Client: The target is an N-acetylmuramoyl-L-alanine amidase domain-containing protein from Bacteroidales.

Target sequence: MRKIDLIVLHCSATRTDRCYTEYDLITDHLRRGGSGAGYHYYIRKDGSIKSLRPVDKSGAHARGYNAHSIGVCYEGGLDTNGHSCDTRTTF

Starting minibinder: DEDDSAEELSARIARLADRLAREHEAGEISEEELDRILRRLARYLLRLFRRLGINLDEFAPRLGRPLIVRFERSPDGRIVIRFEPAQ

Folding the sequences together gives this model.
Amino acid sequence: MRKIDLIVLHCSATRTDRCYTEYDLITDHLRRGGSGAGYHYYIRKDGSIKSLRPVDKSGAHARGYNAHSIGVCYEGGLDTNGHSCDTRTTF
Amino acid sequence: DEDDSAEELSARIARLADRLAREHEAGEISEEELDRILRRLARYLLRLFRRLGINLDEFAPRLGRPLIVRFERSPDGRIVIRFEPAQ
């Protein structure tokens, strides 16, 4: 099993008033020429956690970090005006 | 638990990270067990940041880079948690 000593936190960069499912995320990443979601986990606004990639596989979420890390993406990152803010929901 | 203080959350994170480091080093952690630990770590980290009032956009959107959460073992054997933007 690969050595894992990092967690890398990402956001989906979506507004708080938007529903952005794991299927939307995967579809958008495929459209941009990716191989699907590069994160291992996606956390919805309701706090549910979706597994997107096996833990023992390297991610495709952060160049230079993929081999030694777990990629975690949370839904959100923008306020209703599209400005950056911490938009995490209560879990 | 929803009522955990930042200190309680930090302690939970440190214990899970220490368990992960020890079991991974020993080569004894199953994929299922690793998945369970990582899900809890992710949830606790997000709760901790909320409790501390840490605005994640100070690290990621301004620089266009994600936040790195690094777990390091100090000389006294404790786990130290560091936060830095991705290079």
């Amino acid at each position: 099993m690969r050595k894992i000593d990092l967690i890398v936190l990402h956001c989906s960069a979506t507004r708080t008033d938007r529903c952005y499912t794991e299927y939307d995320l995967i579809t958008d990443h495929l459209r941009r020429g990716g191989s699907g979601a590069g994160y291992h986990y996606y956390i919805r606004k309701d706090g549910s956690i979706k597994s997107l990639r096996p833990v023992d596989k390297s991610g495709a979420h952060a160049r230079g970090y993929n081999a030694h890390s777990i990629g975690v993406c949370y839904e959100g990152g923008l306020d209703t005006n599209g400005h950056s803010c911490d938009t995490r929901t209560t879990f | 638990d929803e009522d955990d203080s930042a200190e309680e959350l930090s302690a939970r994170i440190a214990r899970l990270a220490d368990r992960l480091a020890r079991e991974h080093e020993a080569g004894e952690i199953s994929e299922e067990e690793l998945d369970r630990i990582l899900r809890r770590l992710a949830r606790y980290l997000l709760r901790l940041f909320r409790r501390l009032g840490i605005n994640l956009d100070e690290f990621a959107p301004r620089l266009g880079r994600p936040l790195i959460v690094r777990f390091e073992r100090s000389p006294d054997g404790r786990i130290v948690i560091r936060f830095e933007p991705a290079q």

Consultant: Every structure and outcome here is a prediction, with no binding measurement behind it.

Client: What does the binder mutation Arg70Ile do?

Consultant: It ranks worse than the starting design, which remains the parent. Either side chain at this strand position rests against target Leu6, so the more hydrophobic one finds no new partner. Elsewhere, binder Gln87 loses its backbone hydrogen bond to target Tyr65, while contacts with target Cys11 and Gly82 appear, leaving the cause unclear.

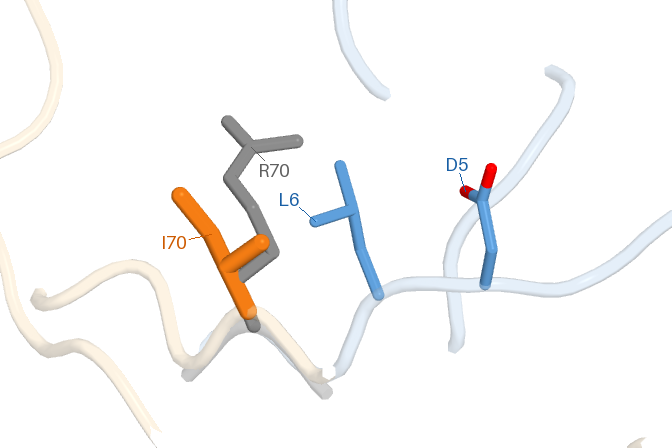
Arg70Ile beside target Asp5 and Leu6, with the old side chain gray, the new one orange and target residues blue. In every panel, a dashed line is a polar contact in that particular model; a bond that most other predictions lack is treated as absent in the text.

Client: What about Arg50Gln, in the binder's second helix?

Consultant: This mutant ranks better and becomes the parent. Arginine lies against target Thr90, whereas glutamine makes no lasting contact, so the contacts don't explain the gain.

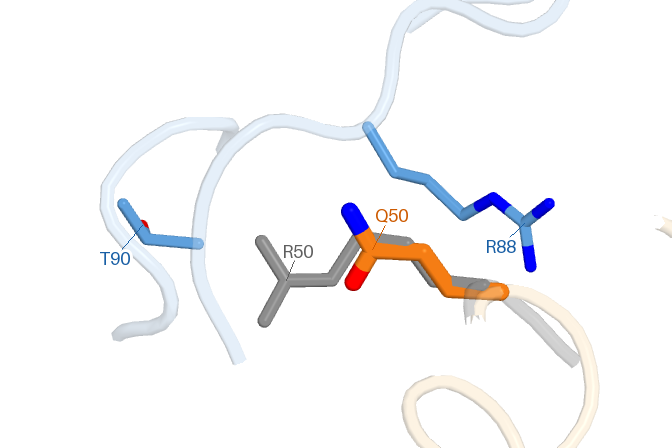
Arg50Gln with target Arg88 and Thr90.

Client: And Leu46Ile, in the same helix?

Consultant: The modelled interaction gets weaker, so leucine stays. Both isomers touch target Leu9 and Tyr74, but only leucine reaches Phe91. Branching closer to the backbone probably suits this hydrophobic patch less well.

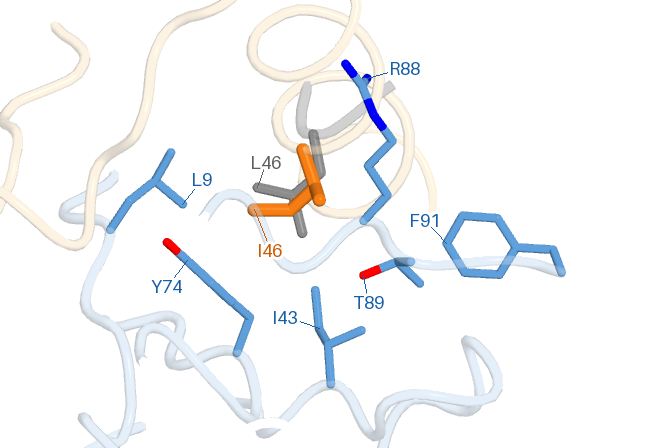
Leu46Ile among target Leu9, Tyr74 and Phe91.

Client: How do Leu34Phe and Asp35Met fare together?

Consultant: They rank far worse and are dropped. In the parent's second helix, Leu34 sits against target Met1 and Val55, and Asp35 hydrogen-bonds to target Tyr41. The mutant cannot be placed reliably on the target. Crowding by the ring or loss of the hydrogen bond could be responsible.

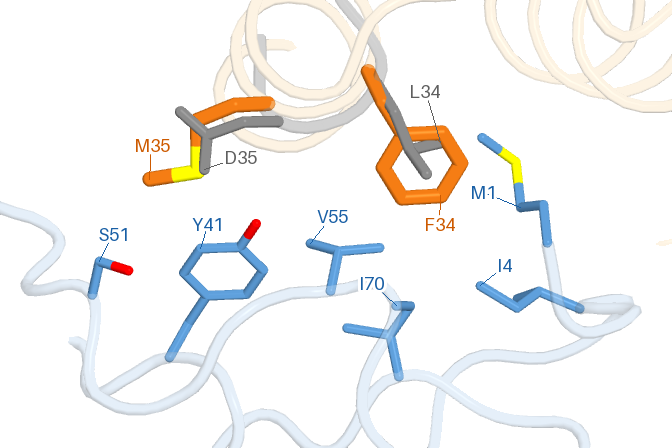
Leu34Phe and Asp35Met near target Met1, Tyr41 and Val55.

Client: What happens with Pro66Tyr, in the loop before the binder's strand?

Consultant: It is predicted to be tolerated, without benefit, and proline stays. Tyrosine keeps the contacts with target Val8 and His10 and adds Ala62, while binder Gln87 loses its hydrogen bond to target Tyr65. These changes may offset each other.

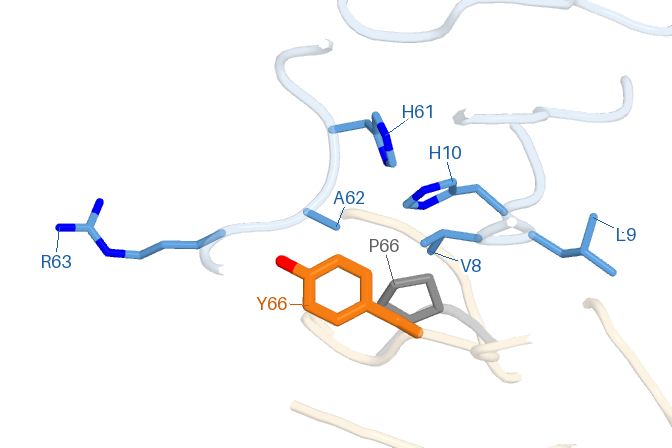
Pro66Tyr with target Val8, His10 and Ala62.

Client: And Val69Asn with Ala86Tyr?

Consultant: That mutant is expected to be a far weaker binder and is set aside. The parent's Val69 pairs backbone to backbone with target Ile7 and touches Ile7 and Leu9, while its loop residue Ala86 meets target Tyr65. No dependable complex emerges for the mutant. A polar amide may be costly among those hydrophobic side chains, or the new tyrosine may not fit.

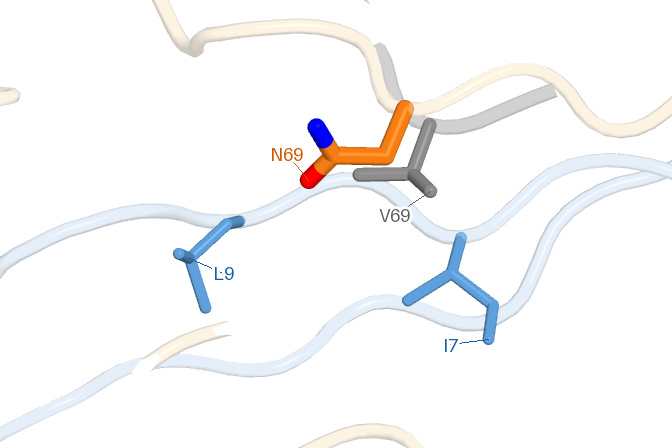
Val69Asn beside target Ile7 and Leu9.

Client: What comes of Arg43Met plus Leu45Phe?

Consultant: The pair is predicted to be severely damaging, so the parent stands. From the second helix, Arg43 contacts target Ile49 and Phe91, and Leu45 contacts target Ile7. The mutant's binding mode is uncertain. Phenylalanine might be too bulky there, but its effect can't be separated from losing the arginine.

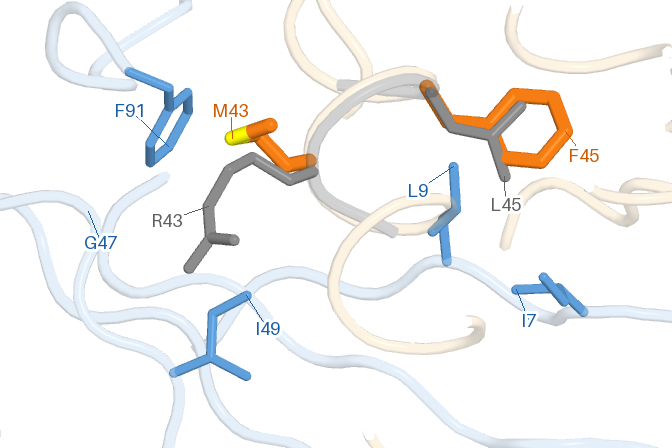
Arg43Met and Leu45Phe with target Ile7, Ile49 and Phe91.

Client: How about His24Asn with Leu38Asn?

Consultant: They rank far worse, with no trustworthy arrangement of the two chains, and neither is kept. His24, in the binder's first helix, only grazes target Met1 and Arg2, whereas Leu38 nestles among target Tyr41, Val55 and Ile70. Making that hydrophobic contact polar is the likelier cause, though neither mutation appears alone.

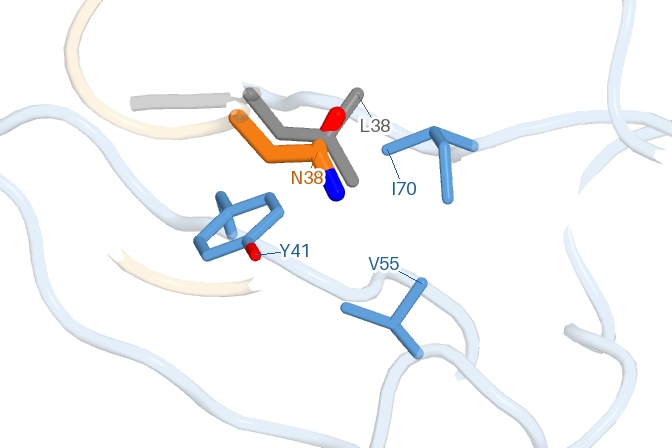
Leu38Asn among target Tyr41, Val55 and Ile70.

Client: What does Asp35Ala do by itself?

Consultant: The modelled interaction gets much weaker, so aspartate stays. Alanine lacks the carboxylate that accepts a hydrogen bond from target Tyr41, and the binder no longer docks convincingly. That suggests an important polar anchor, whose loss could also account for the Leu34Phe and Asp35Met result.

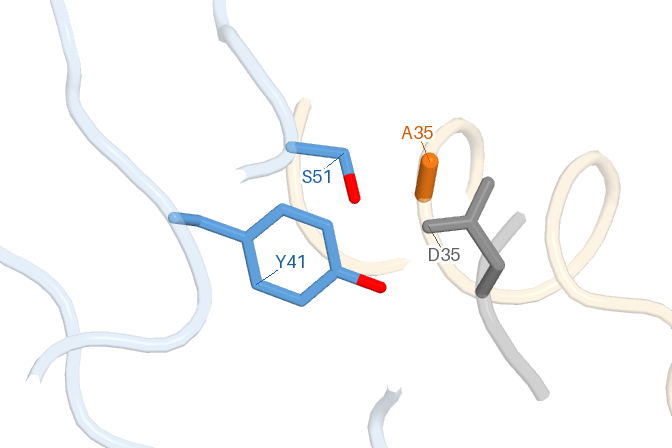
Asp35Ala near target Tyr41 and Ser51.

Client: And Gln50Arg together with Asp57Ala?

Consultant: This combination is predicted to be advantageous and becomes the parent. Where glutamine had no steady partner, Arg50 forms a salt bridge with target Asp86 and hydrogen bonds to the backbone of Arg88 and Phe91, despite Arg88's like charge. In the third helix, Ala57 keeps aspartate's contact with target Ser84 and adds Gly77.

Because position 50 simply reverts, this design differs from the start only by Asp57Ala, so that mutation accounts for its advantage over the start. A small, uncharged residue probably sits more comfortably against these target loops.

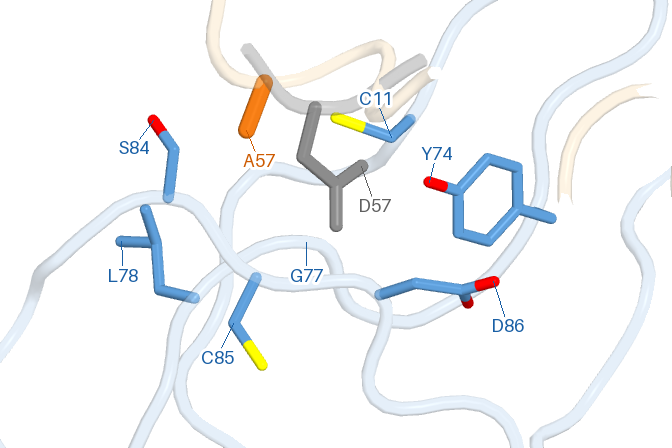
Asp57Ala with target Gly77, Ser84 and Asp86.

Client: What about Pro61Val, also in the third helix?

Consultant: It ranks far better and is carried forward. Proline has no persistent contact in the parent, while valine reaches target Ala13. Binder His24 also gains target Lys3, although some packing elsewhere is lost. The new hydrophobic contact may help, as may replacing proline's constrained backbone within a helix.

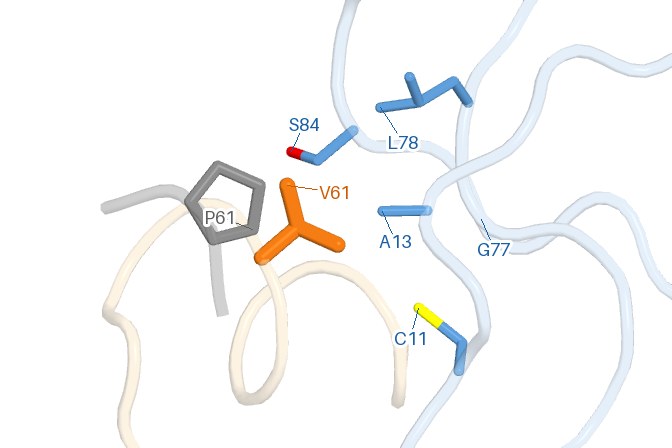
Pro61Val near target Cys11, Ala13 and Ser84.

Client: How does Arg70Lys compare with that parent?

Consultant: It ranks about level, and arginine is retained. Lysine likewise lies against target Leu6, though binder Phe71 loses its backbone pairing with target Asp5. Given the isoleucine result, a long, flexible, positive side chain may suit this position.

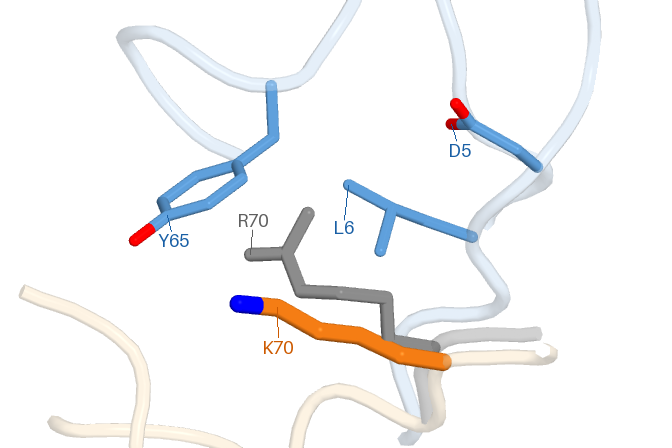
Arg70Lys beside target Asp5, Leu6 and Tyr65.

Client: And Phe49Val, in the second helix?

Consultant: The predicted interaction is essentially unchanged, so the parent stays. Phenylalanine rests on target Leu9, while valine only brushes Leu9 and Arg88. Binder Leu46 and Leu67 pick up contact with Leu9, perhaps compensating for the missing ring.

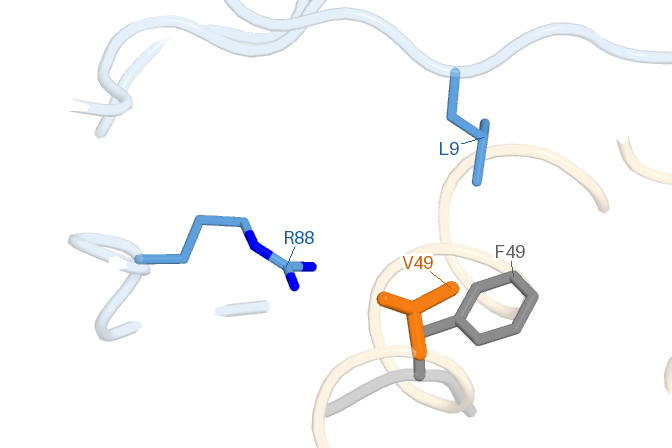
Phe49Val with target Leu9 and Arg88.

Client: What is the effect of Leu41Trp?

Consultant: The mutant is expected to be a weaker binder and isn't kept. Tryptophan touches target Ile7 just as leucine does, and binder His24 loses target Lys3. The large ring gains no new partner and may disturb nearby packing.

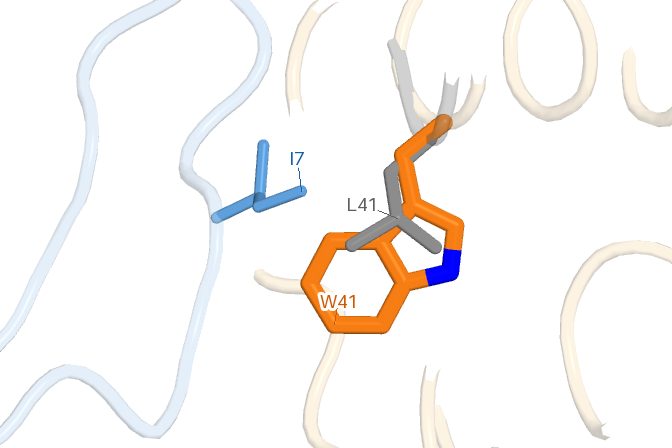
Leu41Trp beside target Ile7.

Client: What about Asp35Lys with Leu56Glu?

Consultant: Together they rank far worse, and both are discarded. Lys35 lies along target Tyr41 and Ile49 but lacks aspartate's hydrogen bond to Tyr41, which now bonds to binder Glu31. Binder Leu34 and Leu38 also lose some packing. In the third helix, Glu56 keeps leucine's contacts with target Leu9 and Tyr74 and adds a hydrogen bond to Tyr74, but that may not repay placing a charge in hydrophobic surroundings. Either mutation could drive the decline.

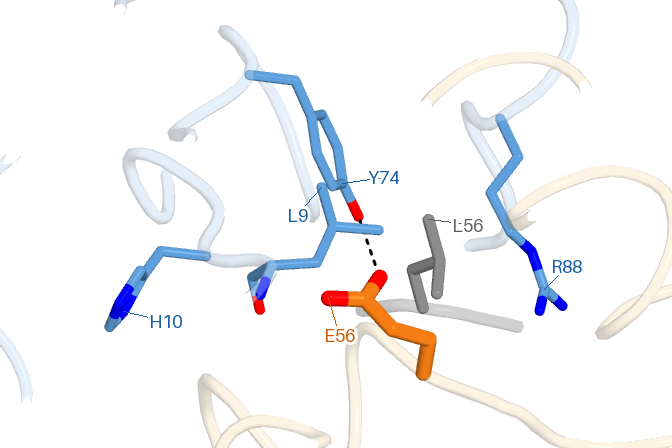
Leu56Glu near target Leu9 and Tyr74.

Client: How does Ala57Ser do?

Consultant: It is predicted to be tolerated, with no real gain, so alanine remains. Serine keeps the backbone hydrogen bond to target Tyr74 and the Gly77 contact, gives up Ser84, and hydrogen-bonds to the backbone of target Gly77 and Cys85. Those bonds may only replace ones otherwise made with water.

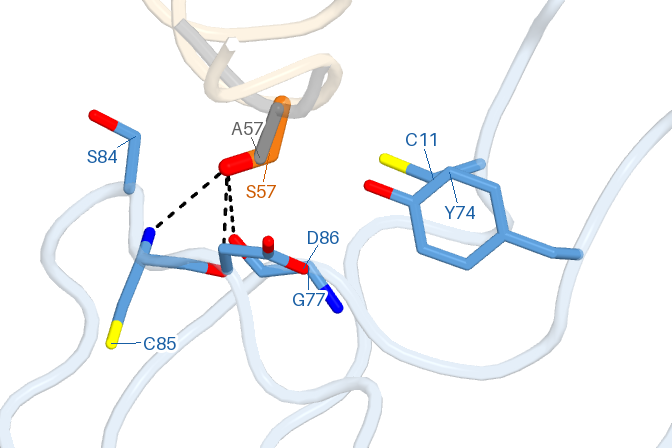
Ala57Ser with target Tyr74, Gly77 and Cys85.

Client: And Arg50Ser?

Consultant: The ranking hardly moves, and the parent is retained. Here arginine touches target Thr89 and Phe91 and bonds to the Phe91 backbone, whereas serine just skims target Arg88. Binder Arg47 now bonds to that backbone instead. Together with the glutamine result, this suggests Arg50 is dispensable.

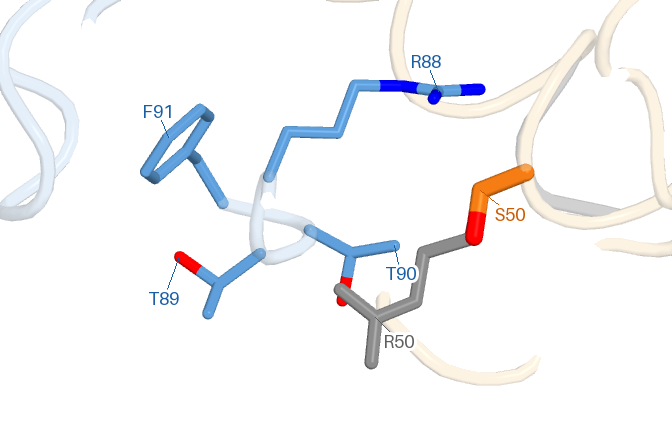
Arg50Ser near target Arg88, Thr89 and Phe91.

Client: Which design ranks best overall?

Consultant: The one carrying Asp57Ala and Pro61Val, which ranks far better than the start and has a confidently predicted interface.

Its sequence: DEDDSAEELSARIARLADRLAREHEAGEISEEELDRILRRLARYLLRLFRRLGINLAEFAVRLGRPLIVRFERSPDGRIVIRFEPAQ

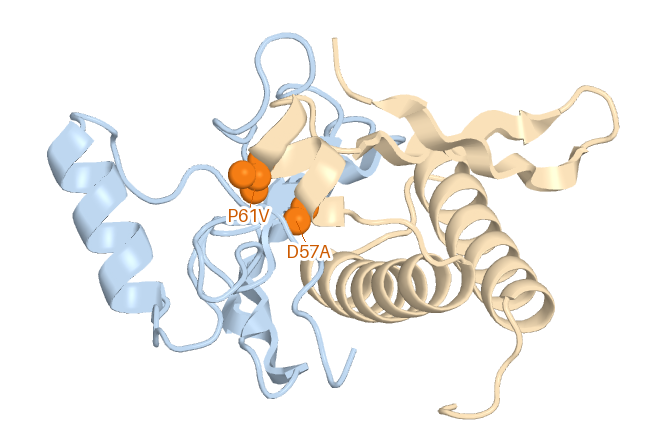
The whole final complex, with the target pale blue, the binder pale orange and the changed side chains, Ala57 and Val61, as orange spheres.

Client: So what does this target want from a binder?

Consultant: The predictions favor hydrophobic cover for the target's strands, especially Ile7, Leu9, Tyr41 and Tyr74, alongside a binder strand whose residues 67, 69 and 71 pair with the target backbone. Shape appears to matter, since leucine is preferred to tryptophan at binder position 41 and to isoleucine at 46. The binder's Leu34, Leu38, Leu45, Leu56 and Val69 look worth keeping, though that evidence comes only from double mutants.

They also favor binder Asp35 hydrogen-bonding to target Tyr41, a small neutral alanine or serine at 57, and valine at 61 facing target Ala13. Binder positions 49, 50 and 66 allow some variation, and 70 accepts arginine or lysine better than isoleucine. The modelling argues against removing Asp35 and, less certainly, against putting polar groups or bulky rings in place of the interface's aliphatic side chains.